Engineer: The target is a cyanophage protein containing the Pam3 baseplate plug gp18 domain, from an unclassified Caudoviricetes virus, and the binder is a nanobody.

Target sequence: MIRIEFDPTNYNQLFSVILDSVEYMFHLSWNNSLSKRGFRESGWELTIYDPVLFDINDFLNSGEAQYDALIQGATKLMPNTQILNNSYFTKLPTGVLFCGDRSPEKGLSDEEYYIGLDNFGVGKRFDLYYTTREEALSL

Starting nanobody: DVQLVESGGGVVQPGGSLRLSCVASGYTSLILLMGWYRQAPGKEREKVAHINMFGDTDYADSAKGRFTISRDESKNTVYLQMNSLRPEDTAAYYCRAFNIVTERDYWGQGTLVTVSS

The two are predicted to dock like this:
Amino acid sequence: MIRIEFDPTNYNQLFSVILDSVEYMFHLSWNNSLSKRGFRESGWELTIYDPVLFDINDFLNSGEAQYDALIQGATKLMPNTQILNNSYFTKLPTGVLFCGDRSPEKGLSDEEYYIGLDNFGVGKRFDLYYTTREEALSL
Amino acid sequence: DVQLVESGGGVVQPGGSLRLSCVASGYTSLILLMGWYRQAPGKEREKVAHINMFGDTDYADSAKGRFTISRDESKNTVYLQMNSLRPEDTAAYYCRAFNIVTERDYWGQGTLVTVSS
Repeated sequence: MIRIEFDPTNYNQLFSVILDSVEYMFHLSWNNSLSKRGFRESGWELTIYDPVLFDINDFLNSGEAQYDALIQGATKLMPNTQILNNSYFTKLPTGVLFCGDRSPEKGLSDEEYYIGLDNFGVGKRFDLYYTTREEALSL
Repeated sequence: DVQLVESGGGVVQPGGSLRLSCVASGYTSLILLMGWYRQAPGKEREKVAHINMFGDTDYADSAKGRFTISRDESKNTVYLQMNSLRPEDTAAYYCRAFNIVTERDYWGQGTLVTVSS
């Protein structure tokens, strides 16, 4: 199992990740949109692009080239939940990408079991992990 | 945090069947590797079966073709269906959960299975 490194203080970031020997471009961003149901509709989102097709200059200026590079659209990050729709997209890796709970003793209250601005990243309750199907079986 | 409770053990004749259940409480996690282990008197604890979050399974050679592990995510429950039971299957059966993030092991207290001719 690998930990995916990112900057928890940067609320809109792009970085490369190698999963199963394949390179991906990750766009990790905080969506501060409130819904009719309160701030819990705000959260971290991950978008996955093909790095060969991704144009960083167009992304910074317009975002139009991002349509051709898009593998999986913005997905809200939830605790201990599969991020990858890999039954639908064949370009995705076959393992599990998920936000792992490092402090399960803190419980499942709505305030505690929510990936927010202050509890995501290295040394925090939630962090970003990838594991293979085989690895998730043999431990 | 995670608590495991086994049930379904008992006394059965050779060739019979039992279904063991393991209920996980206190935490729902997609990241748990779940499994069944057994220990006969005077022997070491041995793996019987594992199941992961994808539903992929792995069996000990002694269990293949006779035992089936399954998972009901809606009930946080793992099952072991044991068919064609033999006297050598007599053991205490333990549920295991392994949290792949914290690397913590959780064990149930066990359920007794006796296969007597």

Where is the site?

Analyst: It spans the target's final helix and tail (Arg133 to Leu139), strand residues including Val96 and Tyr129, and stretches around Asn80 and Pro104. Numbering is sequential along each chain, not an antibody scheme. Every structure and outcome here comes from computation rather than experiment.

Engineer: Weaker or stronger: the binder with F54T/R96W, in CDR2 and CDR3?

Analyst: Weaker, by prediction. Binder Phe54 starts against target Gly95, Val96 and Arg133, and binder Arg96 hydrogen-bonds to the target's Leu139 backbone. The candidate has no reliable docked position, and neither mutation can be blamed alone.

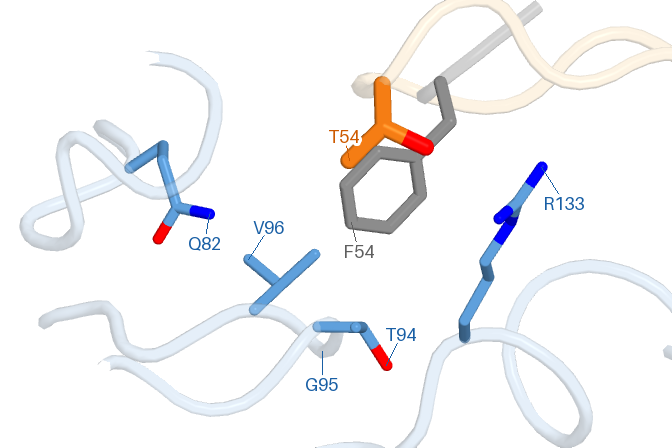
F54T near target Val96 and Arg133, with the old side chain gray, the new orange and target residues blue. Dashes in these pictures mark polar contacts in a single prediction; the discussion ignores those that don't recur across predictions.

Engineer: Is the V101D variant, in CDR3, an improvement over the starting design?

Analyst: No, it's a large predicted step backward. Binder Val101 nestles among target Phe98, Gly100, Arg102 and Tyr129. With aspartate, no convincing arrangement emerges, probably because burying a charge there is costly.

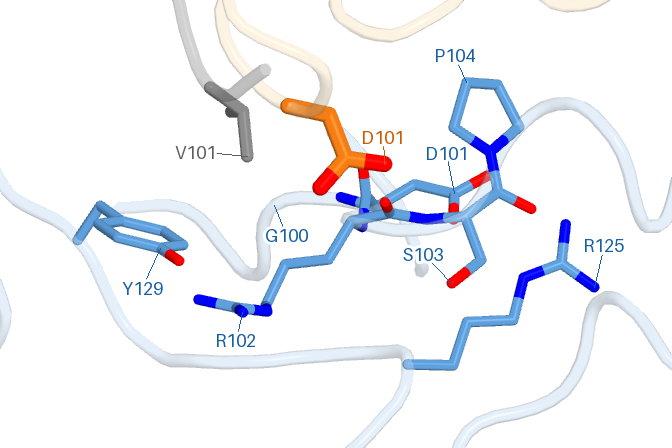
V101D overlaid on the earlier pose, near target Arg102 and Tyr129.

Engineer: Does L33V/N52L, in CDR1 and CDR2, disrupt association with the target?

Analyst: No, predicted association is promoted, making this the current lead. Binder Leu52 gives up asparagine's hydrogen bond to the target's Arg133 backbone and lies along Arg133, Ala136 and Leu137. Binder Val33 only grazes target Ala136, whereas leucine reached Leu137 and Leu139. Nonpolar cover may suit this helix, though the mutations' effects can't be separated.

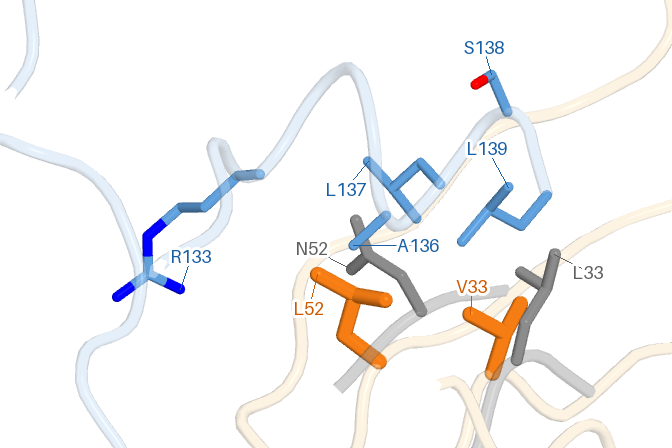
L33V/N52L beside target Arg133, Ala136, Leu137 and Leu139.

Engineer: Is the F54V variant a poorer binder than the current lead?

Analyst: No, it is predicted to bind better and takes over as lead. Valine keeps the ring's contacts with target Gln82 and Val96 but leaves Thr81, which binder Met53 picks up. Binder Ser29 also gains a hydrogen bond to target Tyr113. A smaller hydrophobic group may let the loops settle.

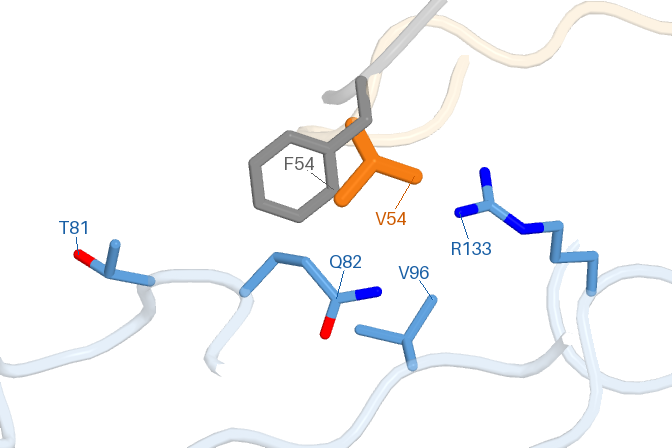
F54V near target Thr81, Gln82 and Val96.

Engineer: Weaker or stronger with L52M?

Analyst: Weaker, in the model. Both side chains touch target Arg133, Ala136 and Leu137, so the contacts don't explain it. Methionine's greater flexibility may be a cost.

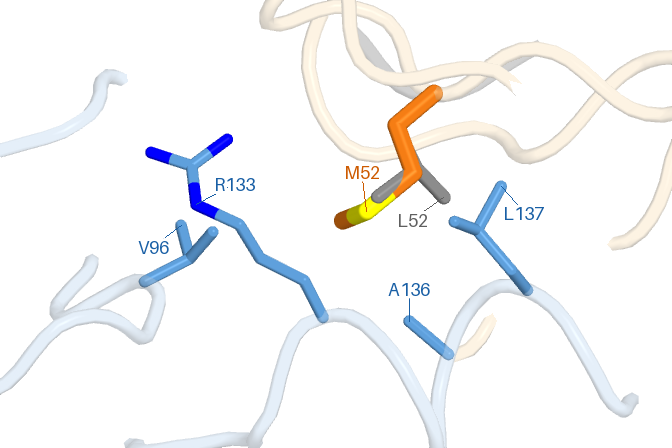
L52M beside target Arg133, Ala136 and Leu137.

Engineer: Does Y27M/I31Q, in CDR1, improve on the current lead?

Analyst: Yes, a predicted improvement, and both mutations stay. Binder Tyr27 lies against target Pro104, Gly107 and Leu108 and hydrogen-bonds to Arg125; methionine merely brushes Pro104 and Leu108. Binder Ile31 has no lasting contact, while glutamine skims target Asn80 and Pro104. Such light contacts leave the gain unexplained.

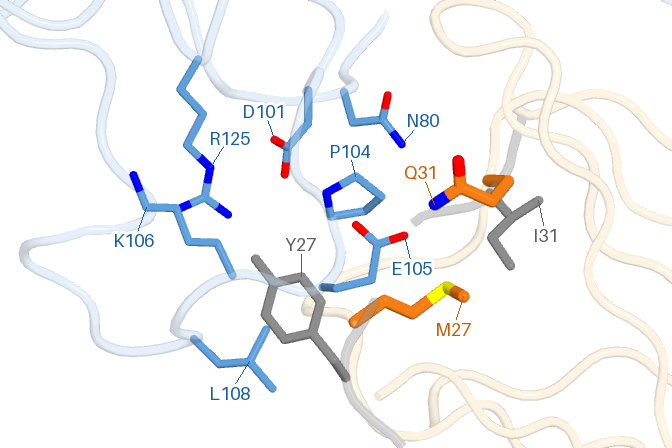
Y27M/I31Q near target Asn80, Pro104, Leu108 and Arg125.

Engineer: Does R96M disrupt association?

Analyst: Yes, predicted association is badly disrupted. Binder Arg96's hydrogen bond to the target's Leu139 backbone disappears, and methionine finds no stable partner. Its side chain cannot donate that bond, which likely anchors the target's tail.

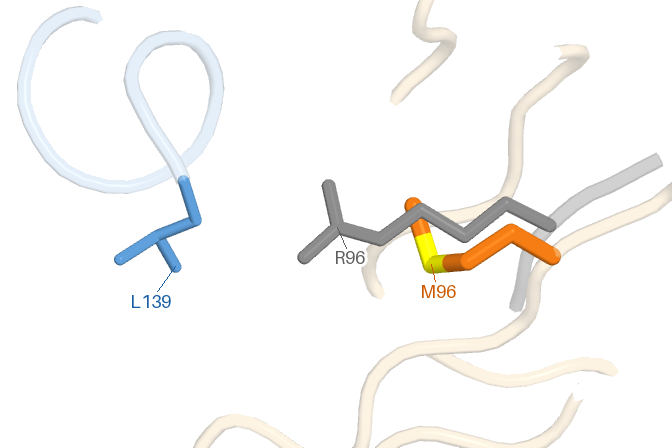
R96M beside target Leu139.

Engineer: Does T28W, in CDR1, make a poorer binder?

Analyst: No, a better one by prediction, and it becomes the current lead. Binder Thr28 rests on target Tyr113, whereas tryptophan only brushes Asn80. Binder Leu30 gains target Gln82, so the benefit may come indirectly, through the loop's placement.

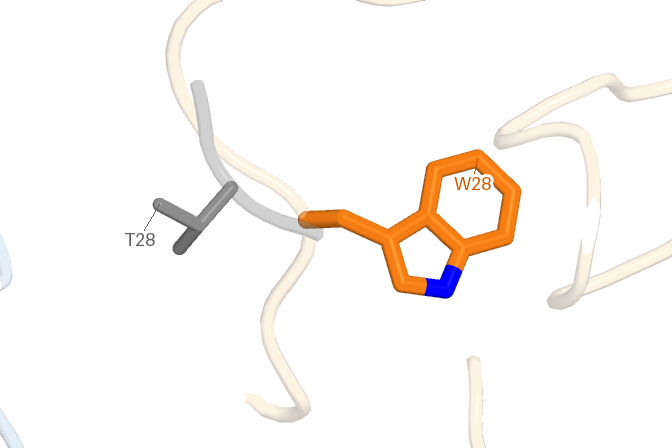
T28W with the old binder overlaid on the new pose, and no target residue close enough to draw.

Engineer: Weaker or stronger with F98L, in the binder's CDR3?

Analyst: Predicted weaker. Leucine still meets target Leu139, as phenylalanine does, but the binder shifts and its Leu30 loses target Asn80 and Thr81. The larger ring may hold the orientation.

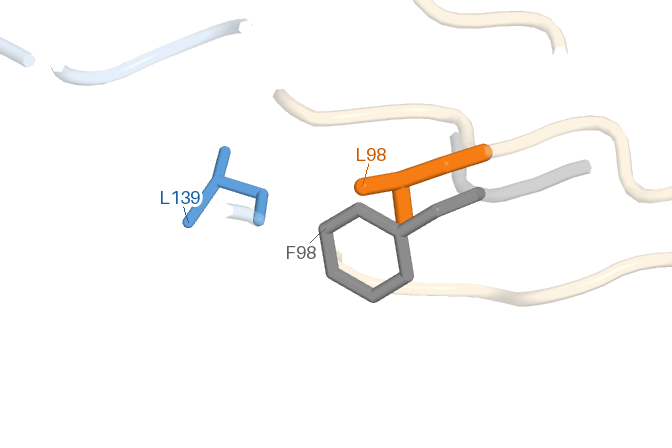
F98L beside target Leu139.

Engineer: Is F98D an improvement over the current lead?

Analyst: No, the model makes it a major step backward. Aspartate hardly reaches target Leu139, the binder shifts, and its Leu30 loses contacts from target Asn80 to Gln82. A short, charged group seems a poor partner for a leucine.

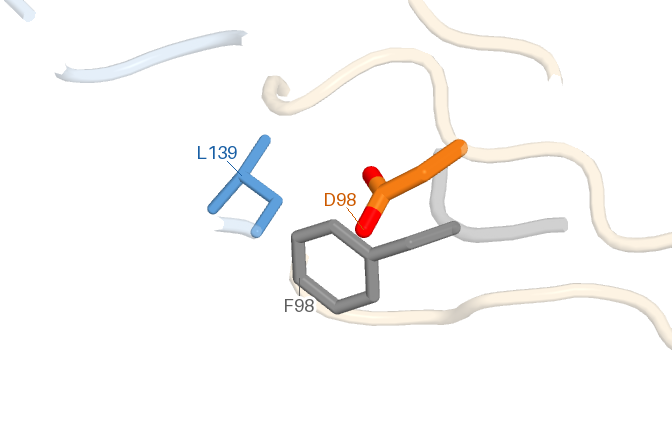
F98D beside target Leu139.

Engineer: Does L30S, in CDR1, disrupt association?

Analyst: Yes, it is predicted to. Binder Leu30 covers target Asn80, Thr81 and Gln82, with its backbone hydrogen-bonded to Asn80. Serine only grazes Asn80, and is probably too small to span that patch.

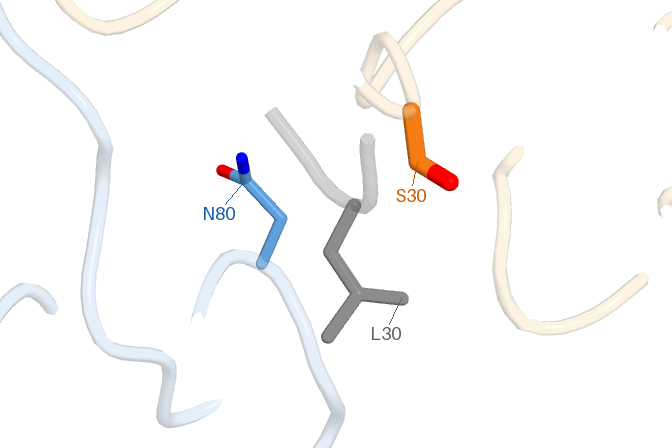
L30S near target Asn80, with the old binder overlaid on the new pose.

Engineer: Is Q31N/D56M, in CDR1 and CDR2, a poorer binder?

Analyst: Yes, far poorer by prediction. In the current lead, binder Gln31 hydrogen-bonds to the target's Asp101 backbone; the shorter asparagine only skims Asn80. Binder Met56 touches target Gly95, Val96 and Arg133 but forfeits aspartate's salt bridge with Arg133. Either loss could matter.

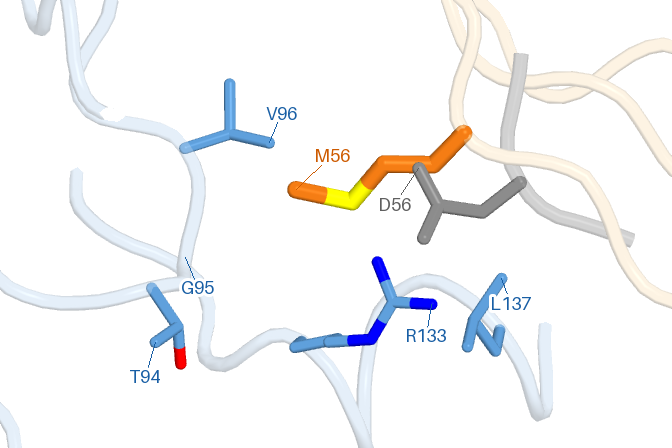
D56M near target Gly95, Val96 and Arg133.

Engineer: Weaker or stronger with L30E/D58T, also in CDR1 and CDR2?

Analyst: Modelled as weaker. Binder Glu30 still covers target Asn80 to Gln82, but without the backbone hydrogen bond. Binder Thr58 meets target Leu137 just as aspartate does. That suggests position 30, without isolating it.

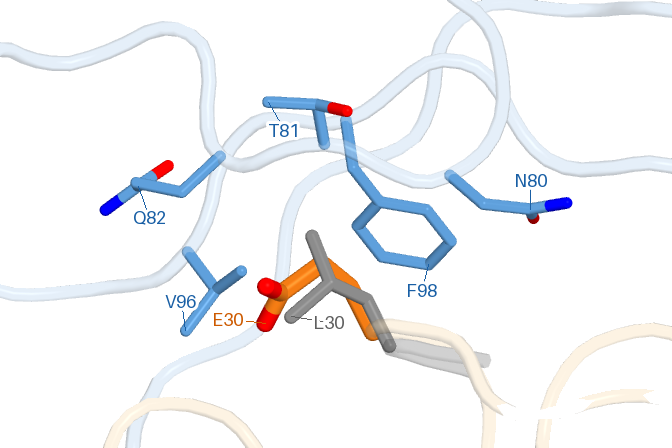
L30E near target Asn80, Thr81 and Gln82.

Engineer: Is I51L, in CDR2, an improvement?

Analyst: No, it's predicted to be on par, so the lead is unchanged. Both side chains sit at the fringe of target Leu137, where such a conservative swap probably matters little.

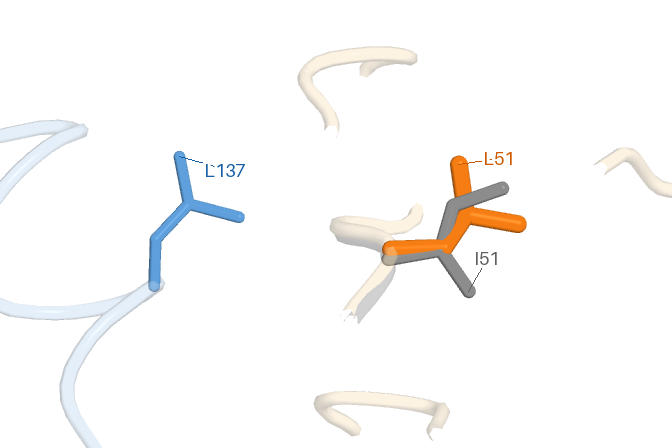
I51L near target Leu137.

Engineer: Does N99R, in CDR3, disrupt association?

Analyst: Yes, according to the prediction. Binder Asn99 just brushes target Pro104, while arginine hydrogen-bonds to the backbones of Asp101 and Ser103. However, binder Met27 and Thr102 both lose target Pro104, which may outweigh the new bonds.

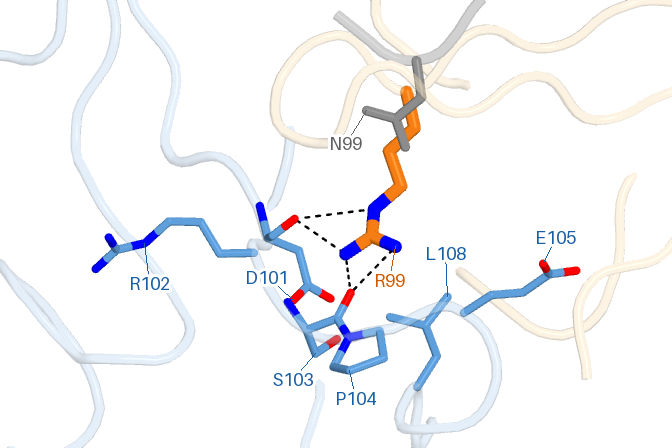
N99R near target Asp101, Ser103 and Pro104.

Engineer: Is D56V/T57W, in CDR2, a poorer binder?

Analyst: Yes, it is expected to be much poorer. Binder Val56 touches target Val96 and Arg133 but cannot form the salt bridge. Binder Trp57, like threonine, stays at the edge of target Leu137, also grazing Arg133. Binder Leu30 loses much of its hold too, so the cause is not isolated.

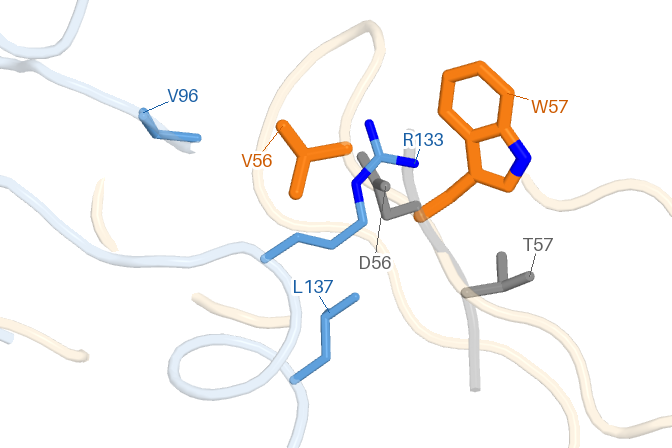
D56V/T57W near target Val96, Arg133 and Leu137.

Engineer: Which design comes out best overall?

Analyst: The one carrying Y27M/T28W/I31Q/L33V/N52L/F54V. Its predicted binding is far better than the start's, and its interface is modelled with confidence.

Final sequence: DVQLVESGGGVVQPGGSLRLSCVASGMWSLQLVMGWYRQAPGKEREKVAHILMVGDTDYADSAKGRFTISRDESKNTVYLQMNSLRPEDTAAYYCRAFNIVTERDYWGQGTLVTVSS

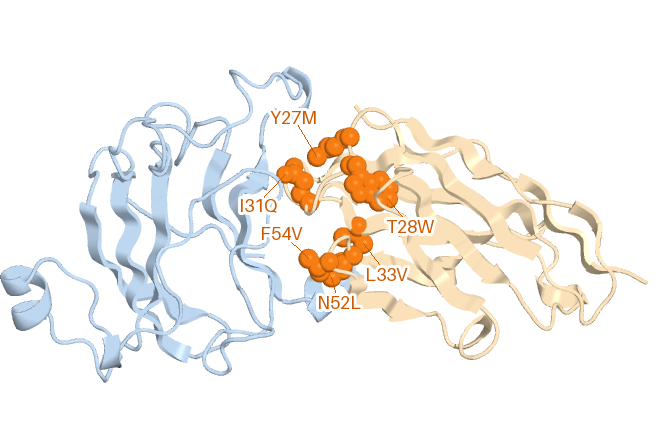
The final complex, target pale blue and binder pale orange, with side chains that differ from the start as orange spheres.

Engineer: What does this target want from a binder?

Analyst: The predictions favor hydrophobic contacts held by a few polar anchors. In CDR3, that means binder Arg96 bonding to the target's Leu139 backbone, an aromatic ring at binder 98 against that leucine, and binder Val101 among target Phe98, Arg102 and Tyr129. In CDR2, they favor Leu52 along the target's final helix and a compact Val54 on target Val96. In CDR1, Leu30 should cover target Asn80 to Gln82.

Binder Asp56, paired with target Arg133, and binder Gln31, reaching target Asp101, also look worth keeping, though they are only changed alongside other mutations. The predictions argue against aspartate at binder 98 or 101, shrinking Leu30, removing Arg96's hydrogen bond, and adding bonds at the expense of contact with target Pro104.